# Reading a VH–VL Interface on an SCP2 Sterol-Binding Domain Protein

## The covered surface

The binder, an antibody Fv, covers a methionine-rich helical patch edged by charged residues. The target is the SCP2 sterol-binding domain-containing protein from Gammaproteobacteria.

Target sequence: MSADEIIEQLKSKFNPEAAQGKDLTFQFMIEGYQNYSLKVKDGTCVIVEGVVNDADVTLSMDKQDFKAMLNKELNAMMALMTGKLRIDGNPLLAMQLSQLFSI

Starting binder, VH then VL: VH: EVQLVESGGGLVQPGGSLRLSCAASGYSEGTPNFHWVRQAPGKGLEWIGGIVPTLGAQIFSPKFKGRFTISADTSKNTAYLQMNSLRAEDTAVYYCARIQRPKRTFYWGQGTLVTVSS VL: DIQMTQSPSSLSASVGDRVTITCRASSSEDSKSFHWYQQKPGKAPKLLIYSASTLESGVPSRFSGSRSGTDFTLTISSLQPEDFATYYCQQLYSDITFGQGTKVEIK

Here is the predicted structure of the unmutated complex.
Amino acid sequence: MSADEIIEQLKSKFNPEAAQGKDLTFQFMIEGYQNYSLKVKDGTCVIVEGVVNDADVTLSMDKQDFKAMLNKELNAMMALMTGKLRIDGNPLLAMQLSQLFSI
Amino acid sequence: EVQLVESGGGLVQPGGSLRLSCAASGYSEGTPNFHWVRQAPGKGLEWIGGIVPTLGAQIFSPKFKGRFTISADTSKNTAYLQMNSLRAEDTAVYYCARIQRPKRTFYWGQGTLVTVSS
Amino acid sequence: DIQMTQSPSSLSASVGDRVTITCRASSSEDSKSFHWYQQKPGKAPKLLIYSASTLESGVPSRFSGSRSGTDFTLTISSLQPEDFATYYCQQLYSDITFGQGTKVEIK
């Protein structure tokens, strides 16, 4: 059912060339949905349901805001300013998401 | 419990400069943000702008681009509002605030008065 | 910029009256990004209602909020002496803006 539509949209936006030489784990904490970890390594992207202990950065938001960011309807800086997005860990690593995905 | 304390307000002549400070204490985990809001005597609330200190990224309301700069010192958990070329219409109480998740509401400091007068 | 039109700008009312204050947003995303604040003279704004209709802890139940489309309403069911204040709506859809304020005065 459509719980996976948002994750499939993220997968469809993945840029393997931008992921060359990367070894990063992103944790998404999505209220009203499921949590996912995203491992980006050497041109590949693996999405795993749940929470990992070793993420490089954690991004927290609700489902509607997550979908809006994937659709480029919500600016990431304004999402941080308005509290729609919280980043725990190195925020410079979170900024790499725009290179790795068309978001 | 988070506390926000503004300081640095006072009397300044037109054309002068003033730097306001907002010290936060009791900060929890996550990326903190700071916002500045002003209120001229008898008038409404105006959002000036904000900063995400760990990114050094500031955003302004379109009205306030130019004479004002927002900065932060993460080691002191403090944000600043630098105001240059001050005018009489900049006379206001200046509030510091932060967004609280998950409500997405402002938590306010007590405000500091800036008076721009000859 | 999202524009917020708050009305009325002021009103006079008696203790016990029902008071209604309205904010109209030029566009609307969701209720989670819309709040009401109360401000008394010389004090910082105080949160009353968040997410359009959820009462903040410690706020009396005579306050309520509702939404119809882009119209948001704050209601005080039976005005009390401590409710004489200025009320502001706030939205955080794509930027941060406040309504112009509604001053509630004793008649």

Nothing here is measured in a laboratory: the structures are computed, and each effect is called from how a structure prediction model rates the interface. Binder residues carry the label VH or VL and are numbered sequentially along each chain; unlabelled residues belong to the target.

At the start, VH L55, A57 and I59 lie over M77, M78 and P91, while VH H35 and V52 cover M81. VH I99, VL L92 and VL I96 meet T82. At the rim, VH R104 forms salt bridges with D62 and D65, and VL K32 forms one with D62. Each variant below is compared with the parent, meaning the best design so far.

## Loop tips at the rim

VH G30K in CDR-H1 is combined with VL E29F in CDR-L1. Neither original residue has a steady contact with the target. Would you classify this variant as affinity-enhancing, affinity-reducing or neutral?

Neutral, by prediction, so the parent stays. VH K30 only comes near I87 and D88, and VL F29 still reaches nothing. Probably neither new side chain finds a firm partner.

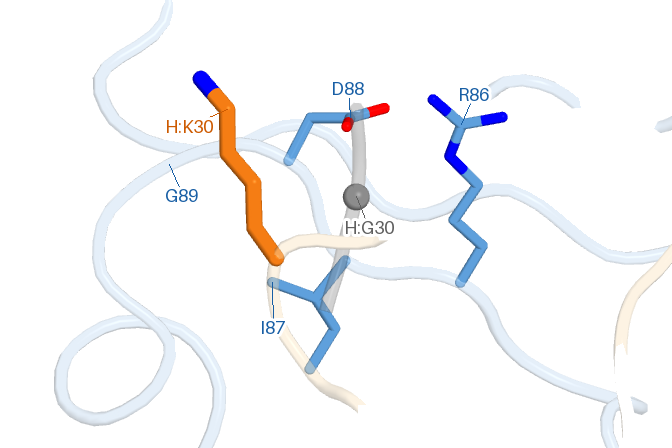
VH G30K in close-up, with the old side chain gray, the new one orange and target residues R86, I87, D88 and G89 blue. Only one of the repeated predictions is pictured each time, with dashes for its possible hydrogen bonds; a bond that most other predictions lack is treated as absent in the text.

In CDR-L3, VL L92F joins VL S94N. L92 rests against T82 and its backbone hydrogen-bonds to K84; S94 just grazes M78. How does the pair alter the way the binder is predicted to recognise the target?

Predicted recognition worsens, and the parent is kept. F92 retains both of L92's contacts, while the N94 side chain gains a hydrogen bond to the backbone of E73. These contacts don't explain the loss.

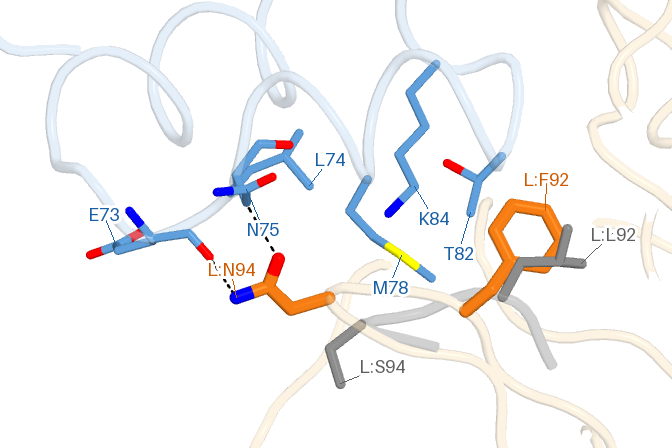
VL L92F and S94N, shown with target residues E73, M78, T82 and K84.

## CDR-H3 beside T82 and G83

Four substitutions come together: VH G50N, I99E and R101K, with VL Y93F. G50 grazes M81 and I99 covers T82. The R101 side chain hydrogen-bonds to the backbone of G83 and lies against G83 and R86, while the Y93 backbone bonds to K84. Does this variant compromise predicted binding relative to the parent?

Yes, by a large margin in the prediction, so it is dropped. The model cannot place the binder reliably, which leaves no new contacts to read. A charged E99 is probably a poor replacement for a greasy side chain at T82, but the four effects cannot be separated.

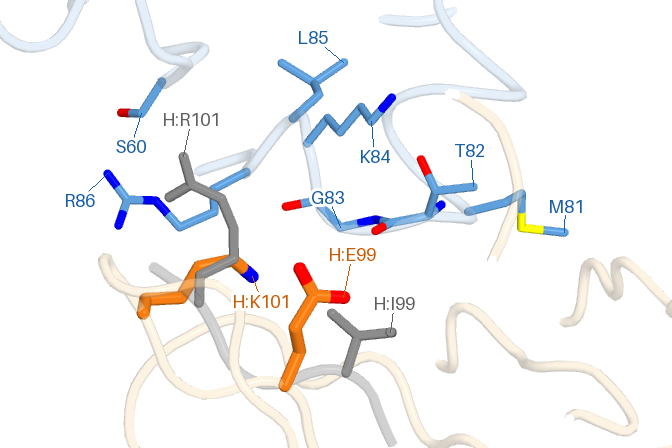
VH I99E and R101K, shown with target residues including T82, G83 and R86.

VH T31V is paired with VH I99Y. T31 has no steady target contact; I99 covers T82. Is this variant something I'd regret ordering, going by predicted binding?

Probably; predicted binding gets much worse, and the parent stays. Once more the binder has no dependable placement. Tyrosine is bulkier than isoleucine and may not fit beside T82, though V31 could share the blame.

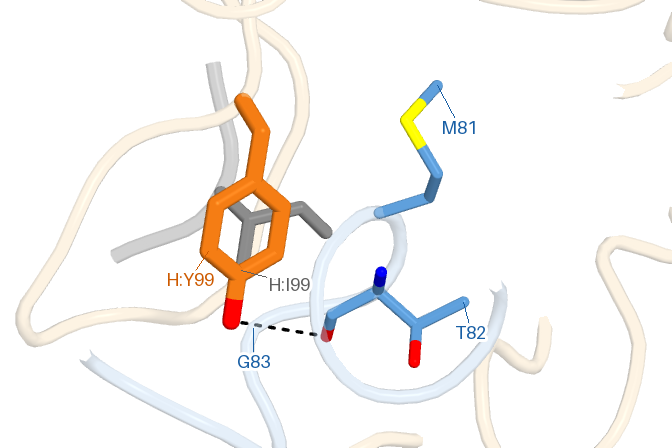
VH I99Y, shown with target residues M81, T82 and G83.

VH Q100N changes one CDR-H3 residue that has no steady contact with the target. Affinity-enhancing, affinity-reducing or neutral?

Affinity-enhancing, by prediction, and this variant becomes the parent. N100 doesn't touch the target either. Around it, VH T31 now rests against L80 and the R101 side chain adds a hydrogen bond to the backbone of S60, while VH N33 loses its bond to the backbone of L80. The shorter side chain perhaps lets neighbouring residues settle differently.

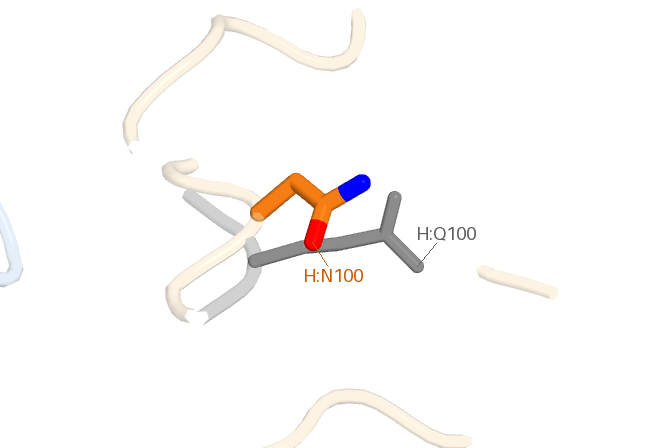
VH Q100N, with no target residue close enough to be drawn.

## CDR-H2 over the helical patch

VH L55Y is combined with VH R101S. L55 lies against P91, L92 and M95. The R101 side chain hydrogen-bonds to the backbones of S60 and G83 and covers G83 and R86. How does this variant alter predicted recognition?

Predicted recognition improves, and the pair is carried forward. Y55 spans M77, L80, P91 and M95, whereas S101 only grazes G83. VH V52 also reaches L80 and VH T54 reaches P91, although VH E29 loses its salt bridge with R86. The large aromatic ring plausibly covers more of the greasy patch, but the two substitutions are not tested apart.

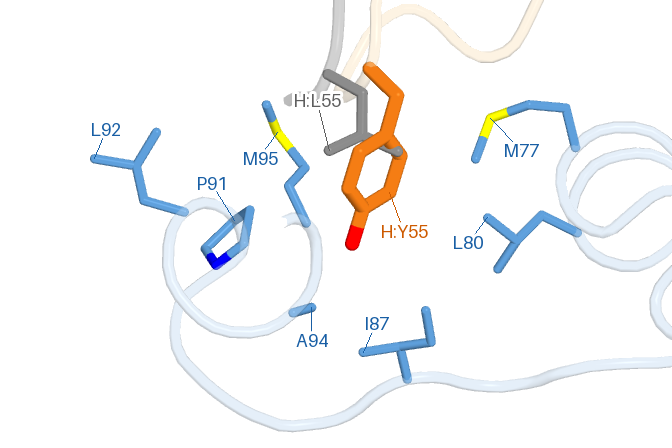
VH L55Y, shown with target residues including M77, L80, P91 and M95.

VH T31V is now paired with VL L92V. T31 rests against L80; L92 covers T82 and its backbone bonds to K84. Does the variant compromise predicted binding relative to the parent?

Yes, the predicted loss is large, and the parent is unchanged. V92 keeps both of L92's contacts, but V31 merely grazes L80 and VL Y93 loses its backbone bond to K84. Weaker contact at L80 is a plausible cause, though the pair leaves it unproven.

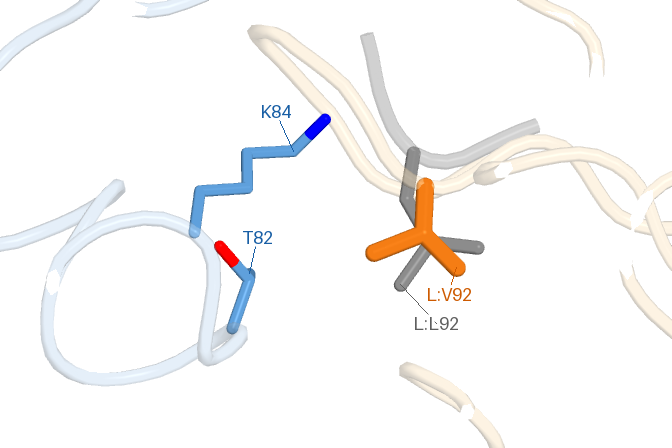
VL L92V, shown with target residues T82 and K84.

VH I51F, A57V, I99H and S101N arrive together. I51 grazes M81, A57 lies on M77, I99 covers T82 and S101 grazes G83. Is this variant something I'd regret ordering, on predicted binding?

Probably; the prediction is far worse, and the variant is set aside. All four positions keep their old neighbours, and the H99 side chain even gains a hydrogen bond to the backbone of T82. However, VH T31 and V52 both lose L80. Added bulk at 51 and 57 may disturb the loops, but no single substitution can be blamed.

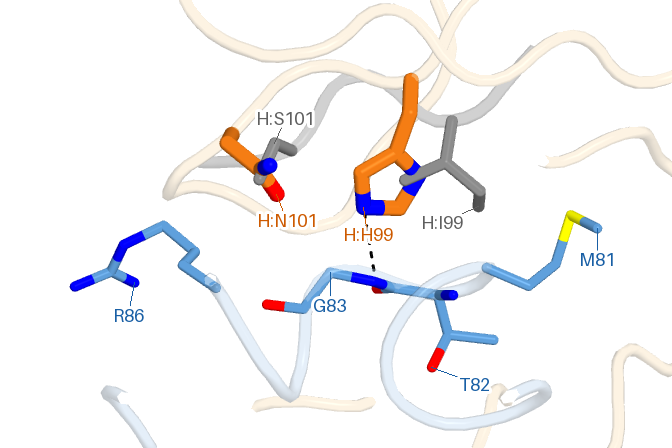
VH I99H and S101N, shown with target residues M81, T82, G83 and R86.

## Around K84 and the acidic rim

VL S33Y changes a CDR-L1 residue that only grazes K84. Affinity-enhancing, affinity-reducing or neutral?

Affinity-reducing, by prediction, so the parent remains. Y33 hydrogen-bonds to D65 and covers K84, but VH R104 loses its salt bridges with D62 and D65. Exchanging a positive charge for a neutral partner at an acidic site is probably a poor trade.

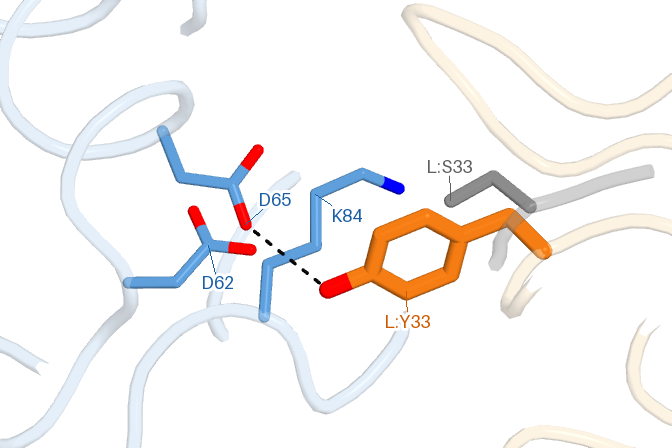
VL S33Y, shown with target residues D62, D65 and K84.

VH N33S is combined with VH I99L. N33 rests against M81 and I99 against T82. How is recognition predicted to change?

It worsens in the prediction, and neither substitution is kept. S33 still meets M81 and L99 still meets T82. Serine is smaller than asparagine and may cover M81 less well, but the pair doesn't show which change matters.

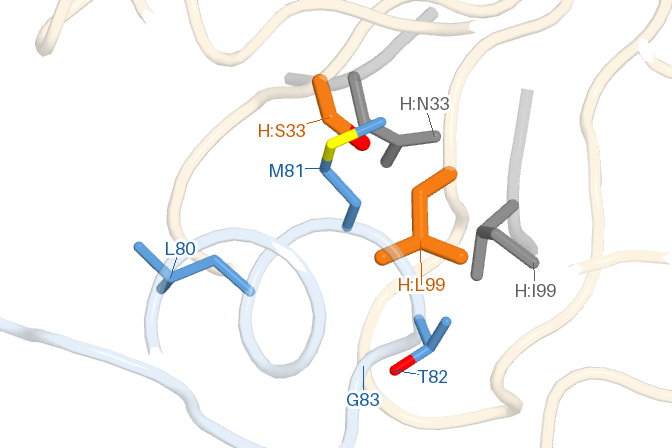
VH N33S and I99L, shown with target residues L80, M81, T82 and G83.

VL Y93D alters a residue whose backbone hydrogen-bonds to K84. Does it compromise predicted binding relative to the parent?

No, it is predicted to match it, so the parent stays. D93 keeps the backbone bond and adds a salt bridge with K84, while VH V52 loses L80. The gain and the loss may roughly cancel.

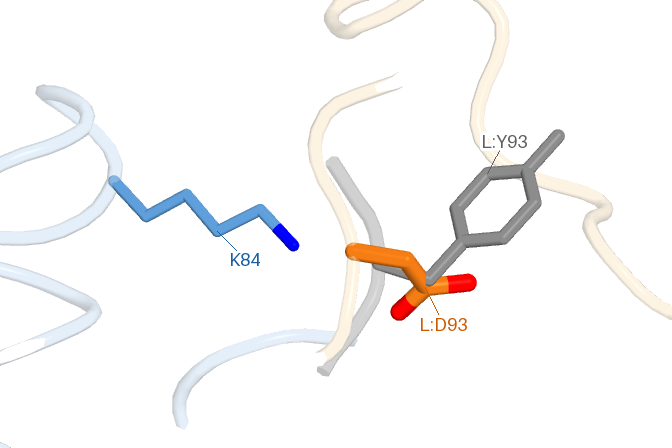
VL Y93D, shown with target residue K84.

VH T31S is paired with VL L92Y. T31 rests against L80; L92 covers T82, with a backbone bond to K84. Would I regret ordering this one, on predicted binding?

Probably; predicted binding gets much worse, and the pair is dropped. Y92 keeps its predecessor's contacts and also covers K84, but S31 only grazes L80 and I87. VL K32 loses its salt bridge with E31, and that missing charge pairing may contribute.

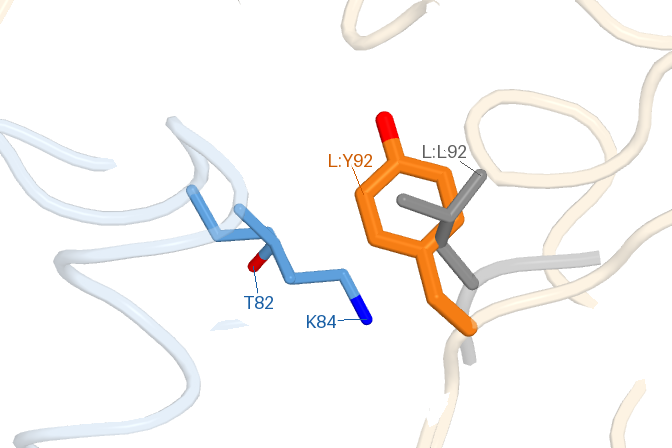
VL L92Y, shown with target residues T82 and K84.

## CDR-H1 and the L80–M81 centre

VH T31V is now made alone, replacing a threonine that rests against L80. Affinity-enhancing, affinity-reducing or neutral?

Affinity-reducing, by prediction, and the parent holds. V31 only grazes L80, VH V52 loses L80 and VL Y93 loses its backbone bond to K84. Looser contact around L80 is the likely reason, and here the loss does belong to this substitution.

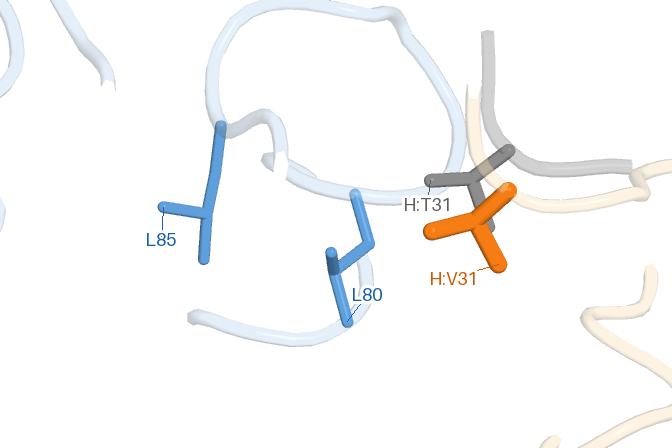
VH T31V, shown with target residues L80 and L85.

VH I51V and V52Y are combined with VL S33T and L92I. I51 grazes M81, V52 covers L80 and M81, S33 grazes K84, and L92 covers T82 with a backbone bond to K84. How does this alter predicted recognition?

Predicted recognition worsens greatly, and the parent is retained. The model finds no reliable placement. Tyrosine may be too large for V52's position, but four simultaneous changes keep that a guess.

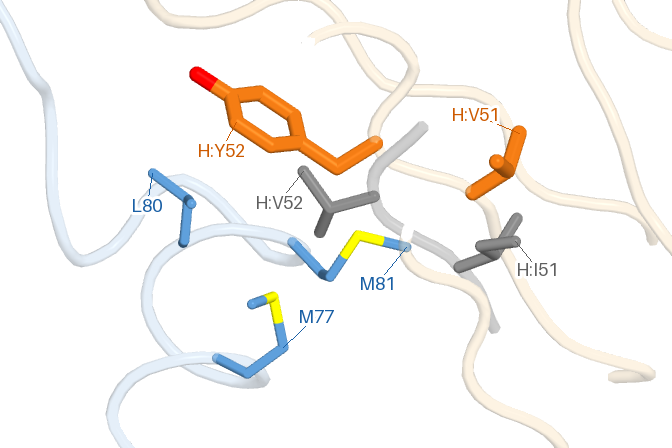
VH I51V and V52Y, shown with target residues M77, L80 and M81.

VH T31V, N33V and I99L are combined with VL E29D. T31 rests against L80, N33 against M81 and I99 against T82; VL E29 touches nothing steadily. Does this variant compromise predicted binding relative to the parent?

No, it's a predicted improvement, and all four substitutions are carried forward. V31 now meets I87, V33 covers M81, and L99 covers both M81 and T82. VL D29 forms a salt bridge with K84, and the VH Y55 side chain gains a hydrogen bond to the backbone of P91. More nonpolar surface facing M81 plausibly helps, but the credit belongs to the group.

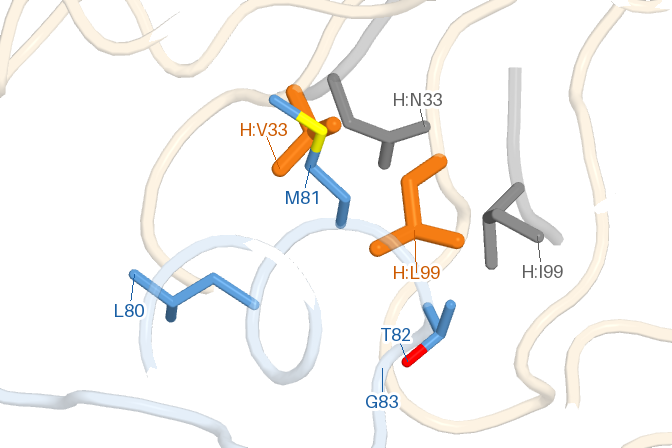
VH N33V and I99L, shown with target residues L80, M81, T82 and G83.

## The charged edge

VH E29Y and R104Y are combined with VL D29E and Y93H. VH E29 pairs with R86, VH R104 with D65 and VL D29 with K84, all as salt bridges; R104 also covers G83 and K84, and the VL Y93 backbone bonds to K84. Is this variant something I'd regret ordering, on predicted binding?

Probably; predicted binding gets worse, and the parent stays. Y104 still covers G83 and K84, and H93 still hydrogen-bonds to K84, but all three salt bridges vanish. VL K32 gains one with D65, which may only partly compensate.

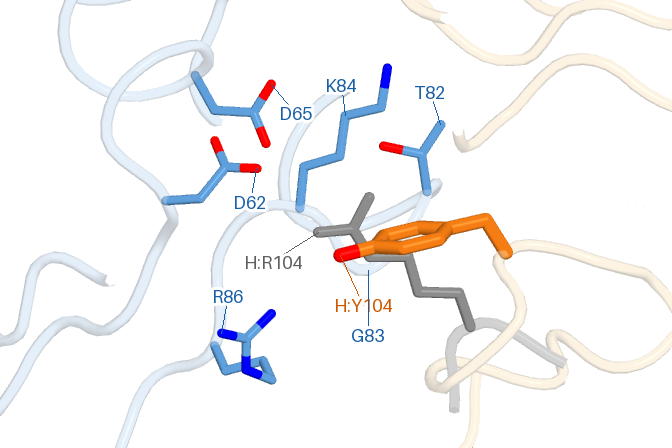
VH R104Y, shown with target residues including D62, D65, G83 and K84.

VL L92V is tried alone, at a position that covers T82. Affinity-enhancing, affinity-reducing or neutral?

Neutral, by prediction, so the parent is unchanged. V92 still covers T82, probably because it remains nonpolar. Nearby, VH Y55 loses I87 and VH L99 loses M81, without a predicted penalty.

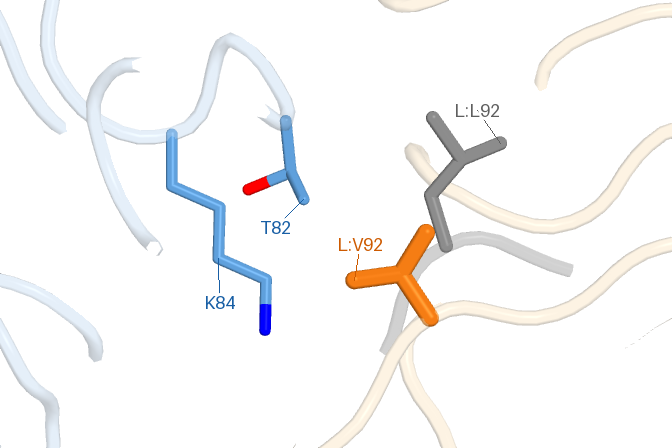
VL L92V, shown with target residues T82 and K84.

VH G50V and S101V are combined with VL K32R and D95E. G50 grazes M81; S101 grazes G83, L85 and R86; K32 forms a salt bridge with E31; D95 grazes M78. How does this alter predicted recognition?

Predicted recognition worsens greatly, and the variant is rejected. R32 pairs with both E31 and D62, V50 covers M81 and V101 covers R86. Yet VH V31, H35 and A57 lose I87, M81 and M77 respectively. Valine's bulk at position 50 may push neighbours away, though the group hides the cause.

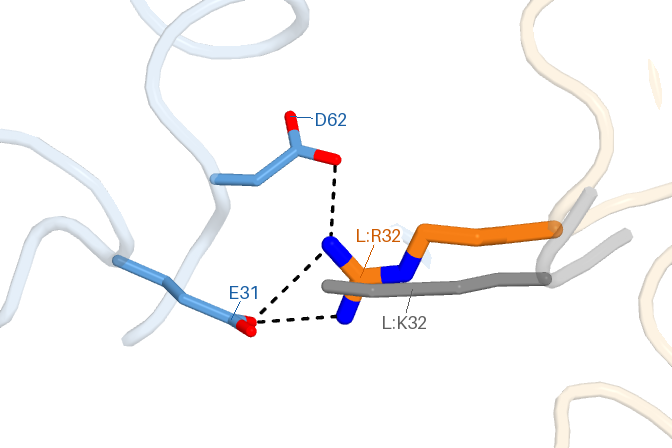
VL K32R, shown with target residues E31 and D62.

The best design overall is therefore the parent carrying VH T31V, N33V, L55Y, I99L, Q100N and R101S with VL E29D. It is predicted to be far better than the start, with a confidently modelled interface.

Final binder, VH then VL: VH: EVQLVESGGGLVQPGGSLRLSCAASGYSEGVPVFHWVRQAPGKGLEWIGGIVPTYGAQIFSPKFKGRFTISADTSKNTAYLQMNSLRAEDTAVYYCARLNSPKRTFYWGQGTLVTVSS VL: DIQMTQSPSSLSASVGDRVTITCRASSSDDSKSFHWYQQKPGKAPKLLIYSASTLESGVPSRFSGSRSGTDFTLTISSLQPEDFATYYCQQLYSDITFGQGTKVEIK

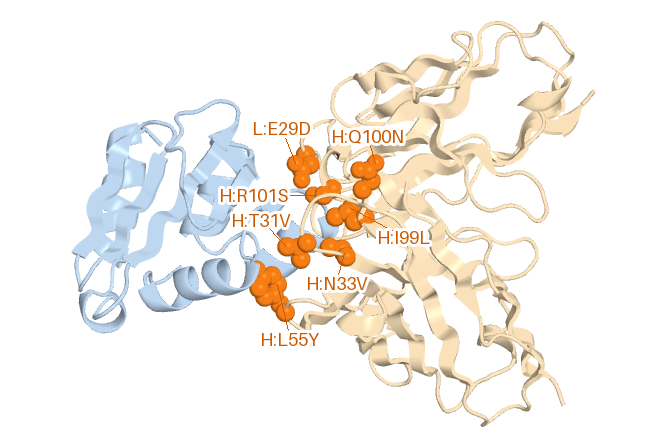
The whole final complex, with the target pale blue, the binder pale orange and side chains that differ from the start as orange spheres.

## What this target wants from a binder

The predictions favor a greasy centre with a charged rim. Over M77, L80, P91 and M95, a large aromatic at VH 55 looks suitable, though it arrived with R101S. Beside M81, valine at VH 33 belongs to a successful group, while serine belongs to a losing pair. Bulkier residues at VH 50, 51 and 52 appear only in groups that fail badly, so caution is sensible there.

At T82, VH 99 seems to want isoleucine or leucine; glutamate, tyrosine and histidine all sit in badly losing groups. VL 92 tolerates valine in the final setting. VH 31 depends on context: valine hurts alone in an earlier parent, yet features in the best design. VH Q100N, the only single substitution predicted to help, shows that a residue can matter without touching the target.

At the rim, the favored pairings are VH E29 with R86, VH R104 with D65, VL D29 with K84 and VL K32 with E31. Avoid crowding R104: tyrosine at VL 33 displaces its salt bridges and is predicted to weaken binding on its own.